Q: How can a binder grip a site made mostly of loops, where exposed backbone and charged side chains lie among small nonpolar patches? The target is a cytochrome c domain-containing protein.

Target: MSGFATLCGRLAGAGVLAGLLLSSGPAGADAVALGRQVFLEQAEPRCGACHTLADAGTTGQVGPVLDELKPDAGRVKAAVQNGIGVMPAFEDLTPEQVEAVSAYVAAVAGKAR

Starting minibinder: DFFDMENGEDFNIRIERLFEEVVRFAREQGFPKWAFKMLERFKNMLKSEPDKEERKRLMRNFLIMFPKMIEENRARQQQ

Predicted structure:
Amino acid sequence: MSGFATLCGRLAGAGVLAGLLLSSGPAGADAVALGRQVFLEQAEPRCGACHTLADAGTTGQVGPVLDELKPDAGRVKAAVQNGIGVMPAFEDLTPEQVEAVSAYVAAVAGKAR
Amino acid sequence: DFFDMENGEDFNIRIERLFEEVVRFAREQGFPKWAFKMLERFKNMLKSEPDKEERKRLMRNFLIMFPKMIEENRARQQQ
């Protein structure tokens, strides 16, 4: 009984269950999944209207073809936050969404799906 | 055609007048706030691009893309 109580207490303080709750699997895979969702559905305007990214199934030709450009996450983040050319800044995205879409695009650009 | 014009004061004036009409139309049609940001950025790109053929290419691409983005936004708003 006290073993479980200690474990629950360490959960609150980052004990063994904190390892389970801090399961970083969501951070990696969830970030990519969230990034794809941001790219396809959450960004306004939608990224695929202008950008080709094969993993997302988009064929926009007005902006750079992301599979050819192969931007790193920092370059994607700068473009999303500040805008570039006709691409507006995406002021309605949260920092988490910006990081996620940036990581997603950097991870999948140039990889056929 | 004003896309054949040299960059300069006359071109800038004509571009500003064109975009005033486009913005008026966009406002009447209830375009989203990001659309006005794109229009402003596109206007500035046209004003800063000295090559006439590049300005024509930019305009053609924008006219293809921008209506699709507006249509997609409206469909999304109705879900």

A: In general, by pairing polar groups and covering nonpolar ones. All structures and outcomes here are computed, so experiments might show something different.

Q: Do the binder swaps R41→Q/R76→I weaken the interaction?

A: Yes, it is predicted to weaken. These swaps remove positive charges from helices 2 and 3, but neither design has a reliable placement on the target, so contacts cannot explain why.

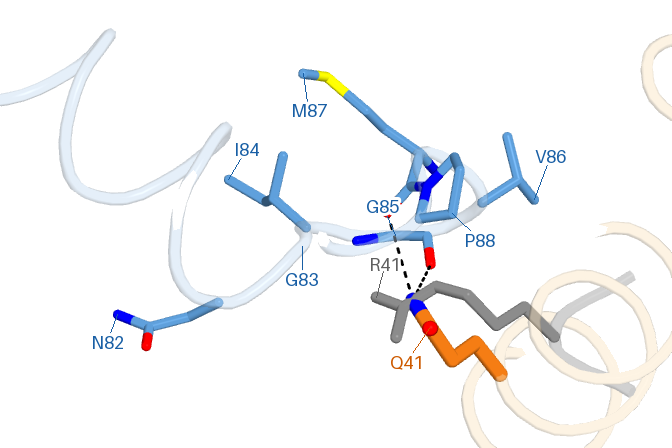
R41→Q is shown near target G85 and V86, with the old side chain gray, the new one orange and target residues blue. In every panel, a dashed line is a polar contact in that particular model; the discussion ignores those that don't recur across predictions.

Q: Does the R41→W variant lose affinity?

A: Yes, predicted affinity is lost. With an aromatic ring here, the binding position remains uncertain.

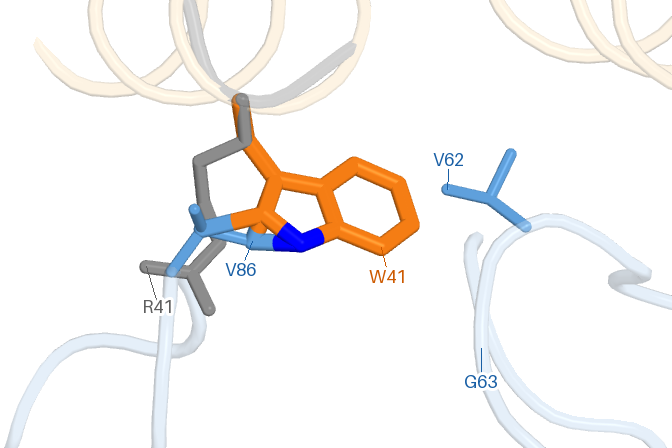
R41→W near target V62 and V86, with the old binder overlaid on the new pose.

Q: Which direction does binding move with R41→M/R76→S?

A: Downward, in the prediction. Again there are no dependable contacts to interpret, and the starting design remains the current lead.

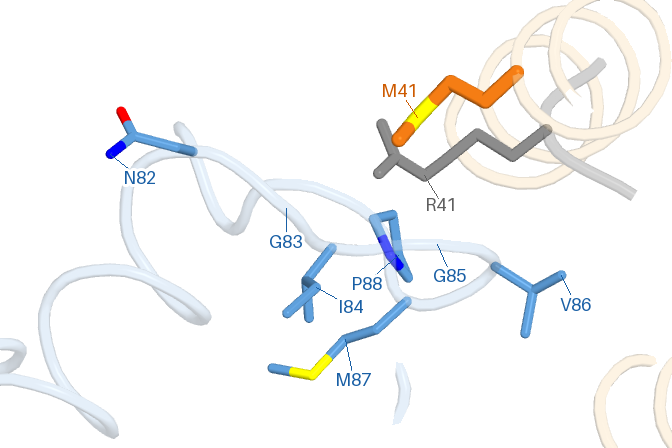
R41→M beside the target stretch from N82 to P88.

Q: What would you expect from K37→Q?

A: Expect stronger binding, probably. A defined pose emerges, with Q37 on binder helix 2 resting against target P88 and hydrogen bonding to the backbone of target A89. A neutral amide may suit this loop better than lysine's charge. The swap is kept.

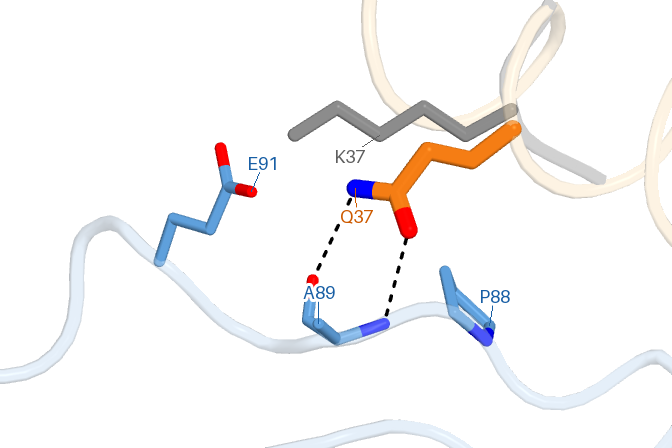
K37→Q near target P88, A89 and E91.

Q: Does W34→Y/R76→I weaken the interaction?

A: Yes, the modelled interaction weakens, and the pose becomes uncertain. In the current lead, W34 on helix 2 lies against target E44 and P45. Binder R76 forms a salt bridge with target E44 and a hydrogen bond to target E41's backbone, though it touches the like-charged target R46. Either swap could be responsible.

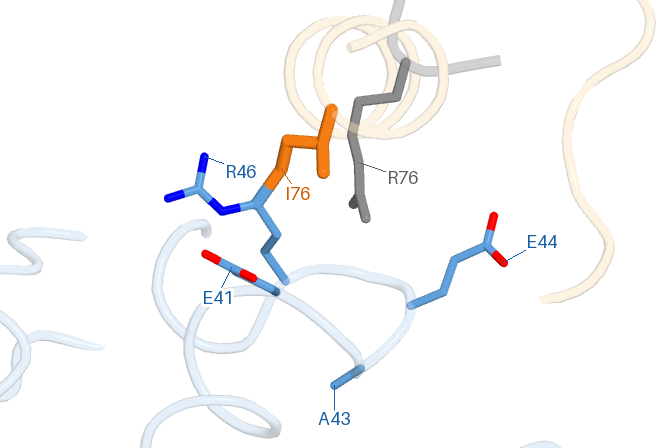
R76→I near target E41, E44 and R46.

Q: Does the K33→E variant lose affinity?

A: Yes, computed affinity falls. K33, on binder helix 2, pairs with target E91. Reversing its charge probably turns attraction into repulsion, and the variant has no clear placement.

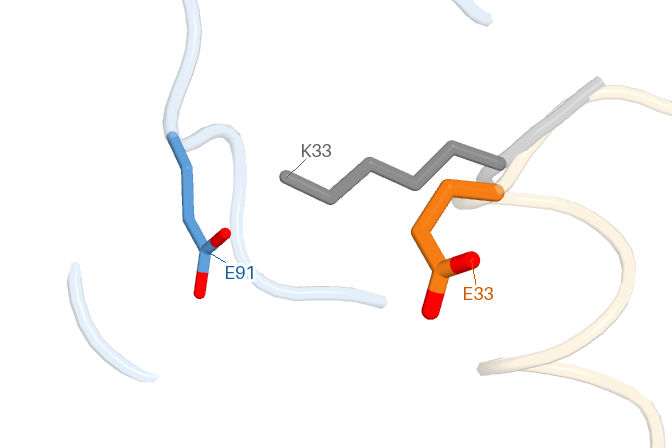
K33→E beside target E91.

Q: Which way does binding move with F42→Y/I64→Q?

A: Upward, as modelled. Either ring at binder position 42 on helix 2 meets target V86, while Q64 on helix 3 grazes target V62, where isoleucine makes no lasting contact. Elsewhere, binder N61 and E72 gain hydrogen bonds to the backbones of target V62 and R46 respectively, and binder M69 leaves target P45 and C50. Both swaps carry forward, though this round cannot divide the credit.

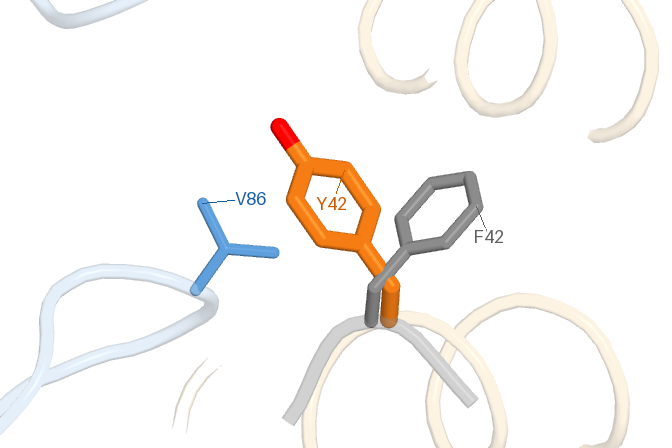
F42→Y beside target V86.

Q: What should we expect from P32→L/R41→H?

A: Expect much weaker binding, with no dependable pose. P32, in a binder loop, only brushes target E44. Binder R41 lies along target G83, G85 and V86 and hydrogen bonds to the target backbone at N82 and G85. Histidine probably lacks that reach, though losing proline's rigidity may also matter.

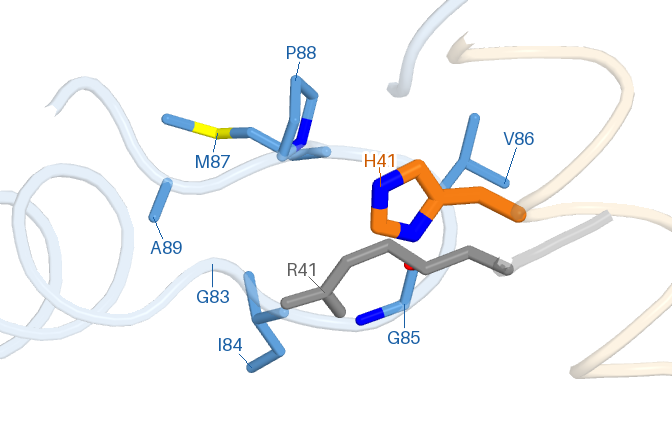
R41→H beside the target loop from G83 to A89.

Q: Does Y42→F/E72→D weaken the interaction?

A: Yes, greatly, according to the prediction. E72, on binder helix 3, sits against target P45, R46 and A49, holding R46 by both a salt bridge and a backbone hydrogen bond. Aspartate keeps the charge but makes no lasting contact, probably because it is one carbon shorter. Binder N61 also loses its hydrogen bond. Binder F42 still meets target V86, but may share the blame.

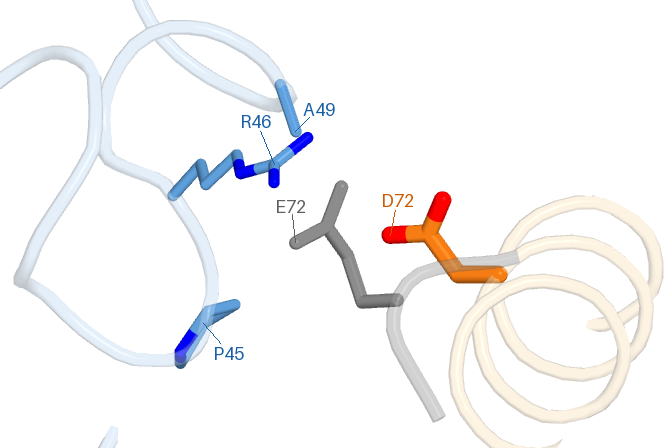
E72→D near target P45, R46 and A49.

Q: Does the K33→E/R41→I variant lose affinity?

A: Yes, predicted affinity drops sharply, and the pose becomes uncertain. The likely costs are an acid facing target E91 and an isoleucine side chain unable to replace arginine's hydrogen bonds.

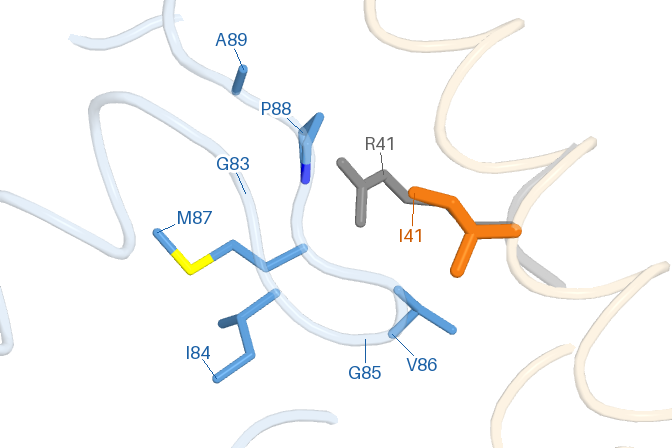
R41→I beside the target loop from G83 to A89, with the variant overlaid on the earlier design's pose.

Q: Which direction does binding move with D4→N/V22→A?

A: Upward, as computed, and both swaps are kept. One removes a charge from a binder loop, and the other trims a side chain on helix 1. Neither position touches the target consistently before or after, so contacts do not explain the gain.

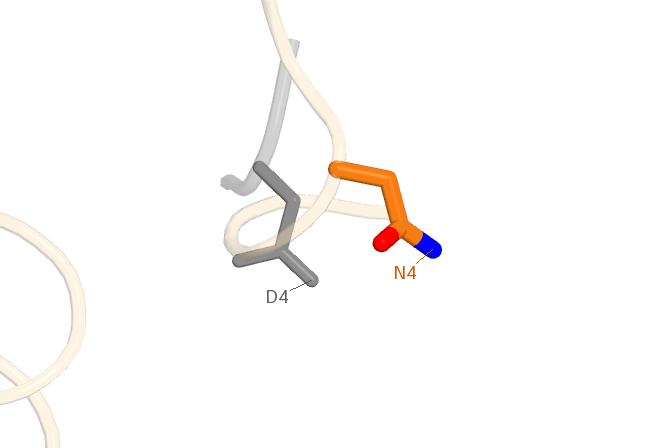
D4→N on the binder, with no target residue close enough to be drawn.

Q: What would you expect from M45→L/M65→L?

A: Expect far weaker binding, most likely. Binder M45 on helix 2 covers target G85 and V86, and M65 on helix 3 covers target C50 and V62. The leucines retain only the valine contacts. Binder N61 also loses its hydrogen bond, and binder E72 leaves target P45. Branched leucine may fit less well than long, flexible methionine at one or both positions.

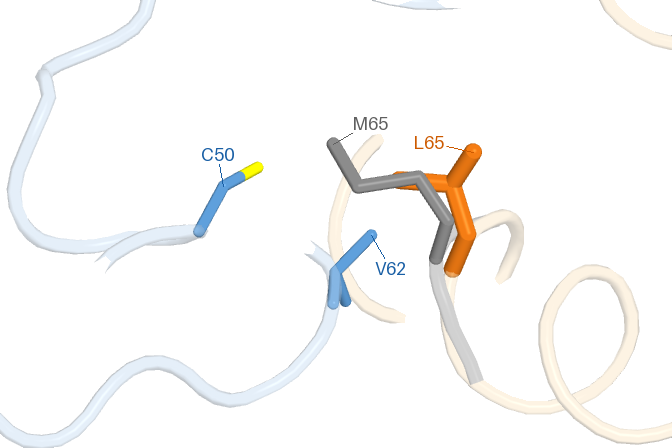
M65→L near target C50 and V62.

Q: Does E72→W weaken the interaction?

A: Yes, it weakens in the model. Tryptophan still rests on target P45 and A49, but gives up the salt bridge and hydrogen bond to target R46. Its bulk, and a new contact between binder Q37 and target A89, apparently do not compensate.

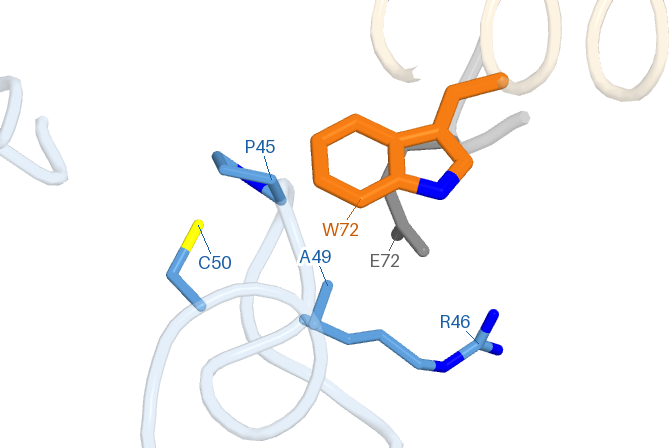
E72→W near target P45, R46, A49 and C50.

Q: Does the K68→I variant lose affinity?

A: No, it gains predicted affinity and becomes the current lead. Both side chains reach from binder helix 3 to target V62, but uncharged isoleucine is plausibly a better partner for a nonpolar valine. The gain comes even though binder R41 stops resting against target G85, while keeping its hydrogen bond there.

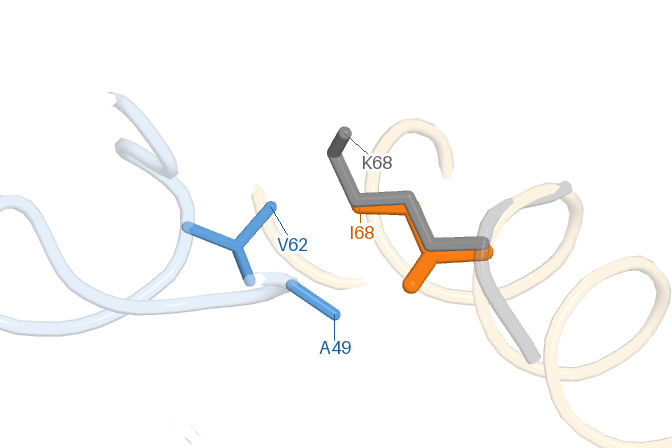
K68→I near target A49 and V62.

Q: Which way does binding move with R41→D?

A: Downward, in the prediction. Aspartate still touches target V86, but loses the contact with target G83 and the backbone hydrogen bonds at N82 and G85. A short acid cannot donate hydrogen bonds to carbonyls as arginine can, which probably accounts for the decline.

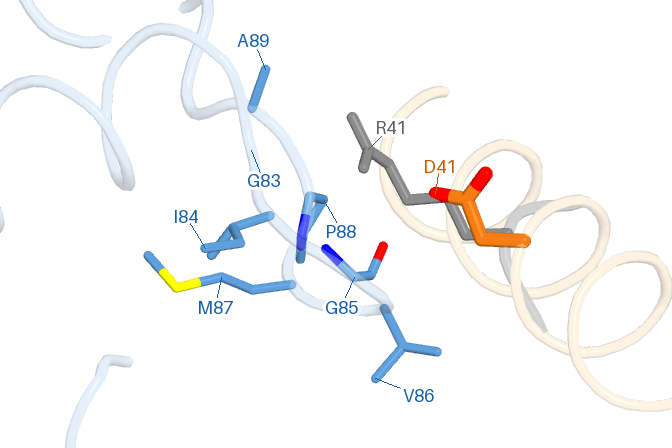
R41→D beside the target loop from G83 to A89.

Q: What should we expect from Q64→H?

A: Expect roughly unchanged binding. Either side chain only skims target V62, which suggests a position at the edge of the interface. The current lead keeps Q64.

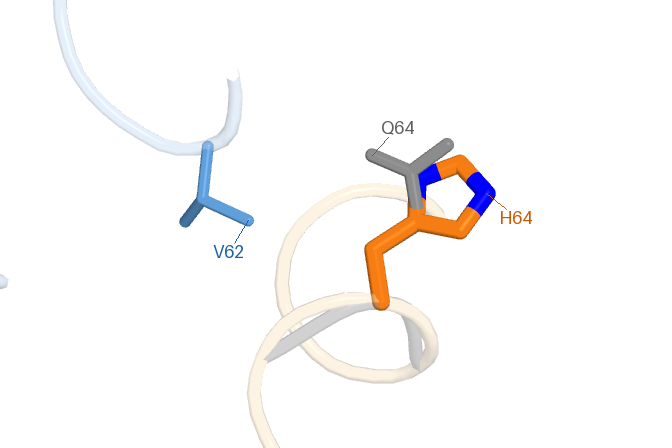
Q64→H near target V62.

Q: Does K33→M/Y42→L weaken the interaction?

A: Yes, the computed interaction is much weaker. Methionine cannot form lysine's salt bridge with target E91, and leucine hardly reaches target V86, where the ring sits. Binder M65 also shifts from target C50 to V86, and binder R41 settles back against target G85. This round does not separate the costs of the two swaps.

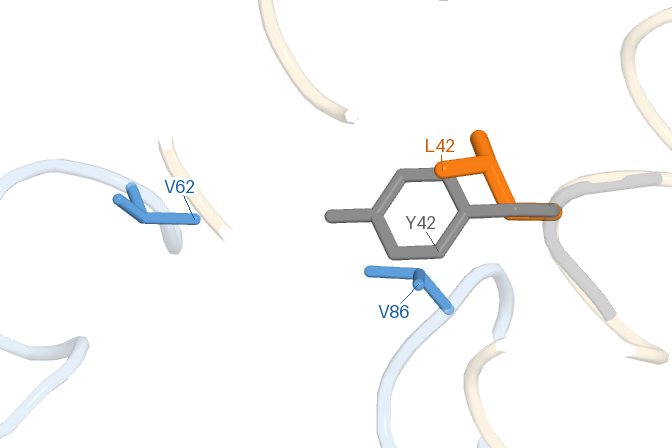
Y42→L near target V62 and V86.

Q: Does the variant with Y42→F alone lose affinity?

A: Yes, modelled affinity falls, so tyrosine stays. The only difference is its hydroxyl group. Both rings lie against target V86, and the contacts do not reveal why the hydroxyl helps.

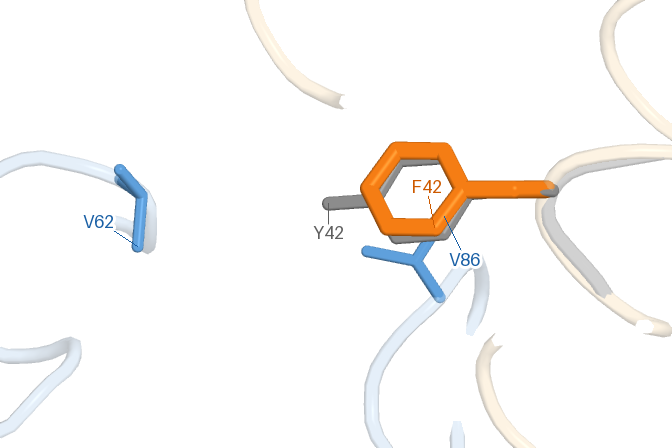
Y42→F near target V62 and V86.

Q: Which design comes out best overall?

A: The one carrying D4→N/V22→A/K37→Q/F42→Y/I64→Q/K68→I. It is predicted to bind far better than the start, with a well-defined interface along helices 2 and 3.

Final minibinder: DFFNMENGEDFNIRIERLFEEAVRFAREQGFPKWAFQMLERYKNMLKSEPDKEERKRLMRNFLQMFPIMIEENRARQQQ

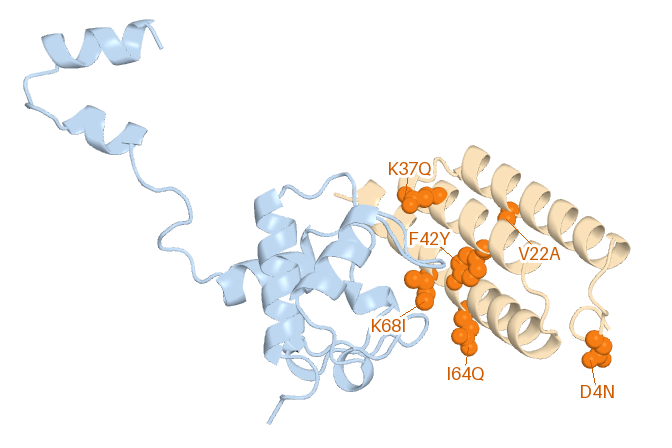
The whole final complex, with the target pale blue, the binder pale orange and side chains that differ from the start as orange spheres.

Q: What does this target want from a binder?

A: The predictions favor polar side chains that reach its exposed backbone: binder Q37 to target A89, R41 to target N82 and G85, and N61 to target V62. They also favor complementary charges, with binder K33 facing target E91, E72 facing target R46, and R76 facing target E44.

Nonpolar contact completes the modelled interface. Binder W34 and M38 cover target P88, tyrosine at 42 and methionine at 45 meet target V86, and methionine at 65 and isoleucine at 68 meet target V62. Support for binder W34, M45, M65 and R76 comes from paired swaps, and for M38 and N61 from contacts alone.

The predictions argue against replacing binder R41, reversing the charge at 33, putting a shorter acid or an aromatic ring at 72, trading tyrosine at 42 for phenylalanine or leucine, and turning both 45 and 65 into leucine. Lysine appears useful opposite an acid, but less so at 37 and 68, where it faces uncharged parts of the target.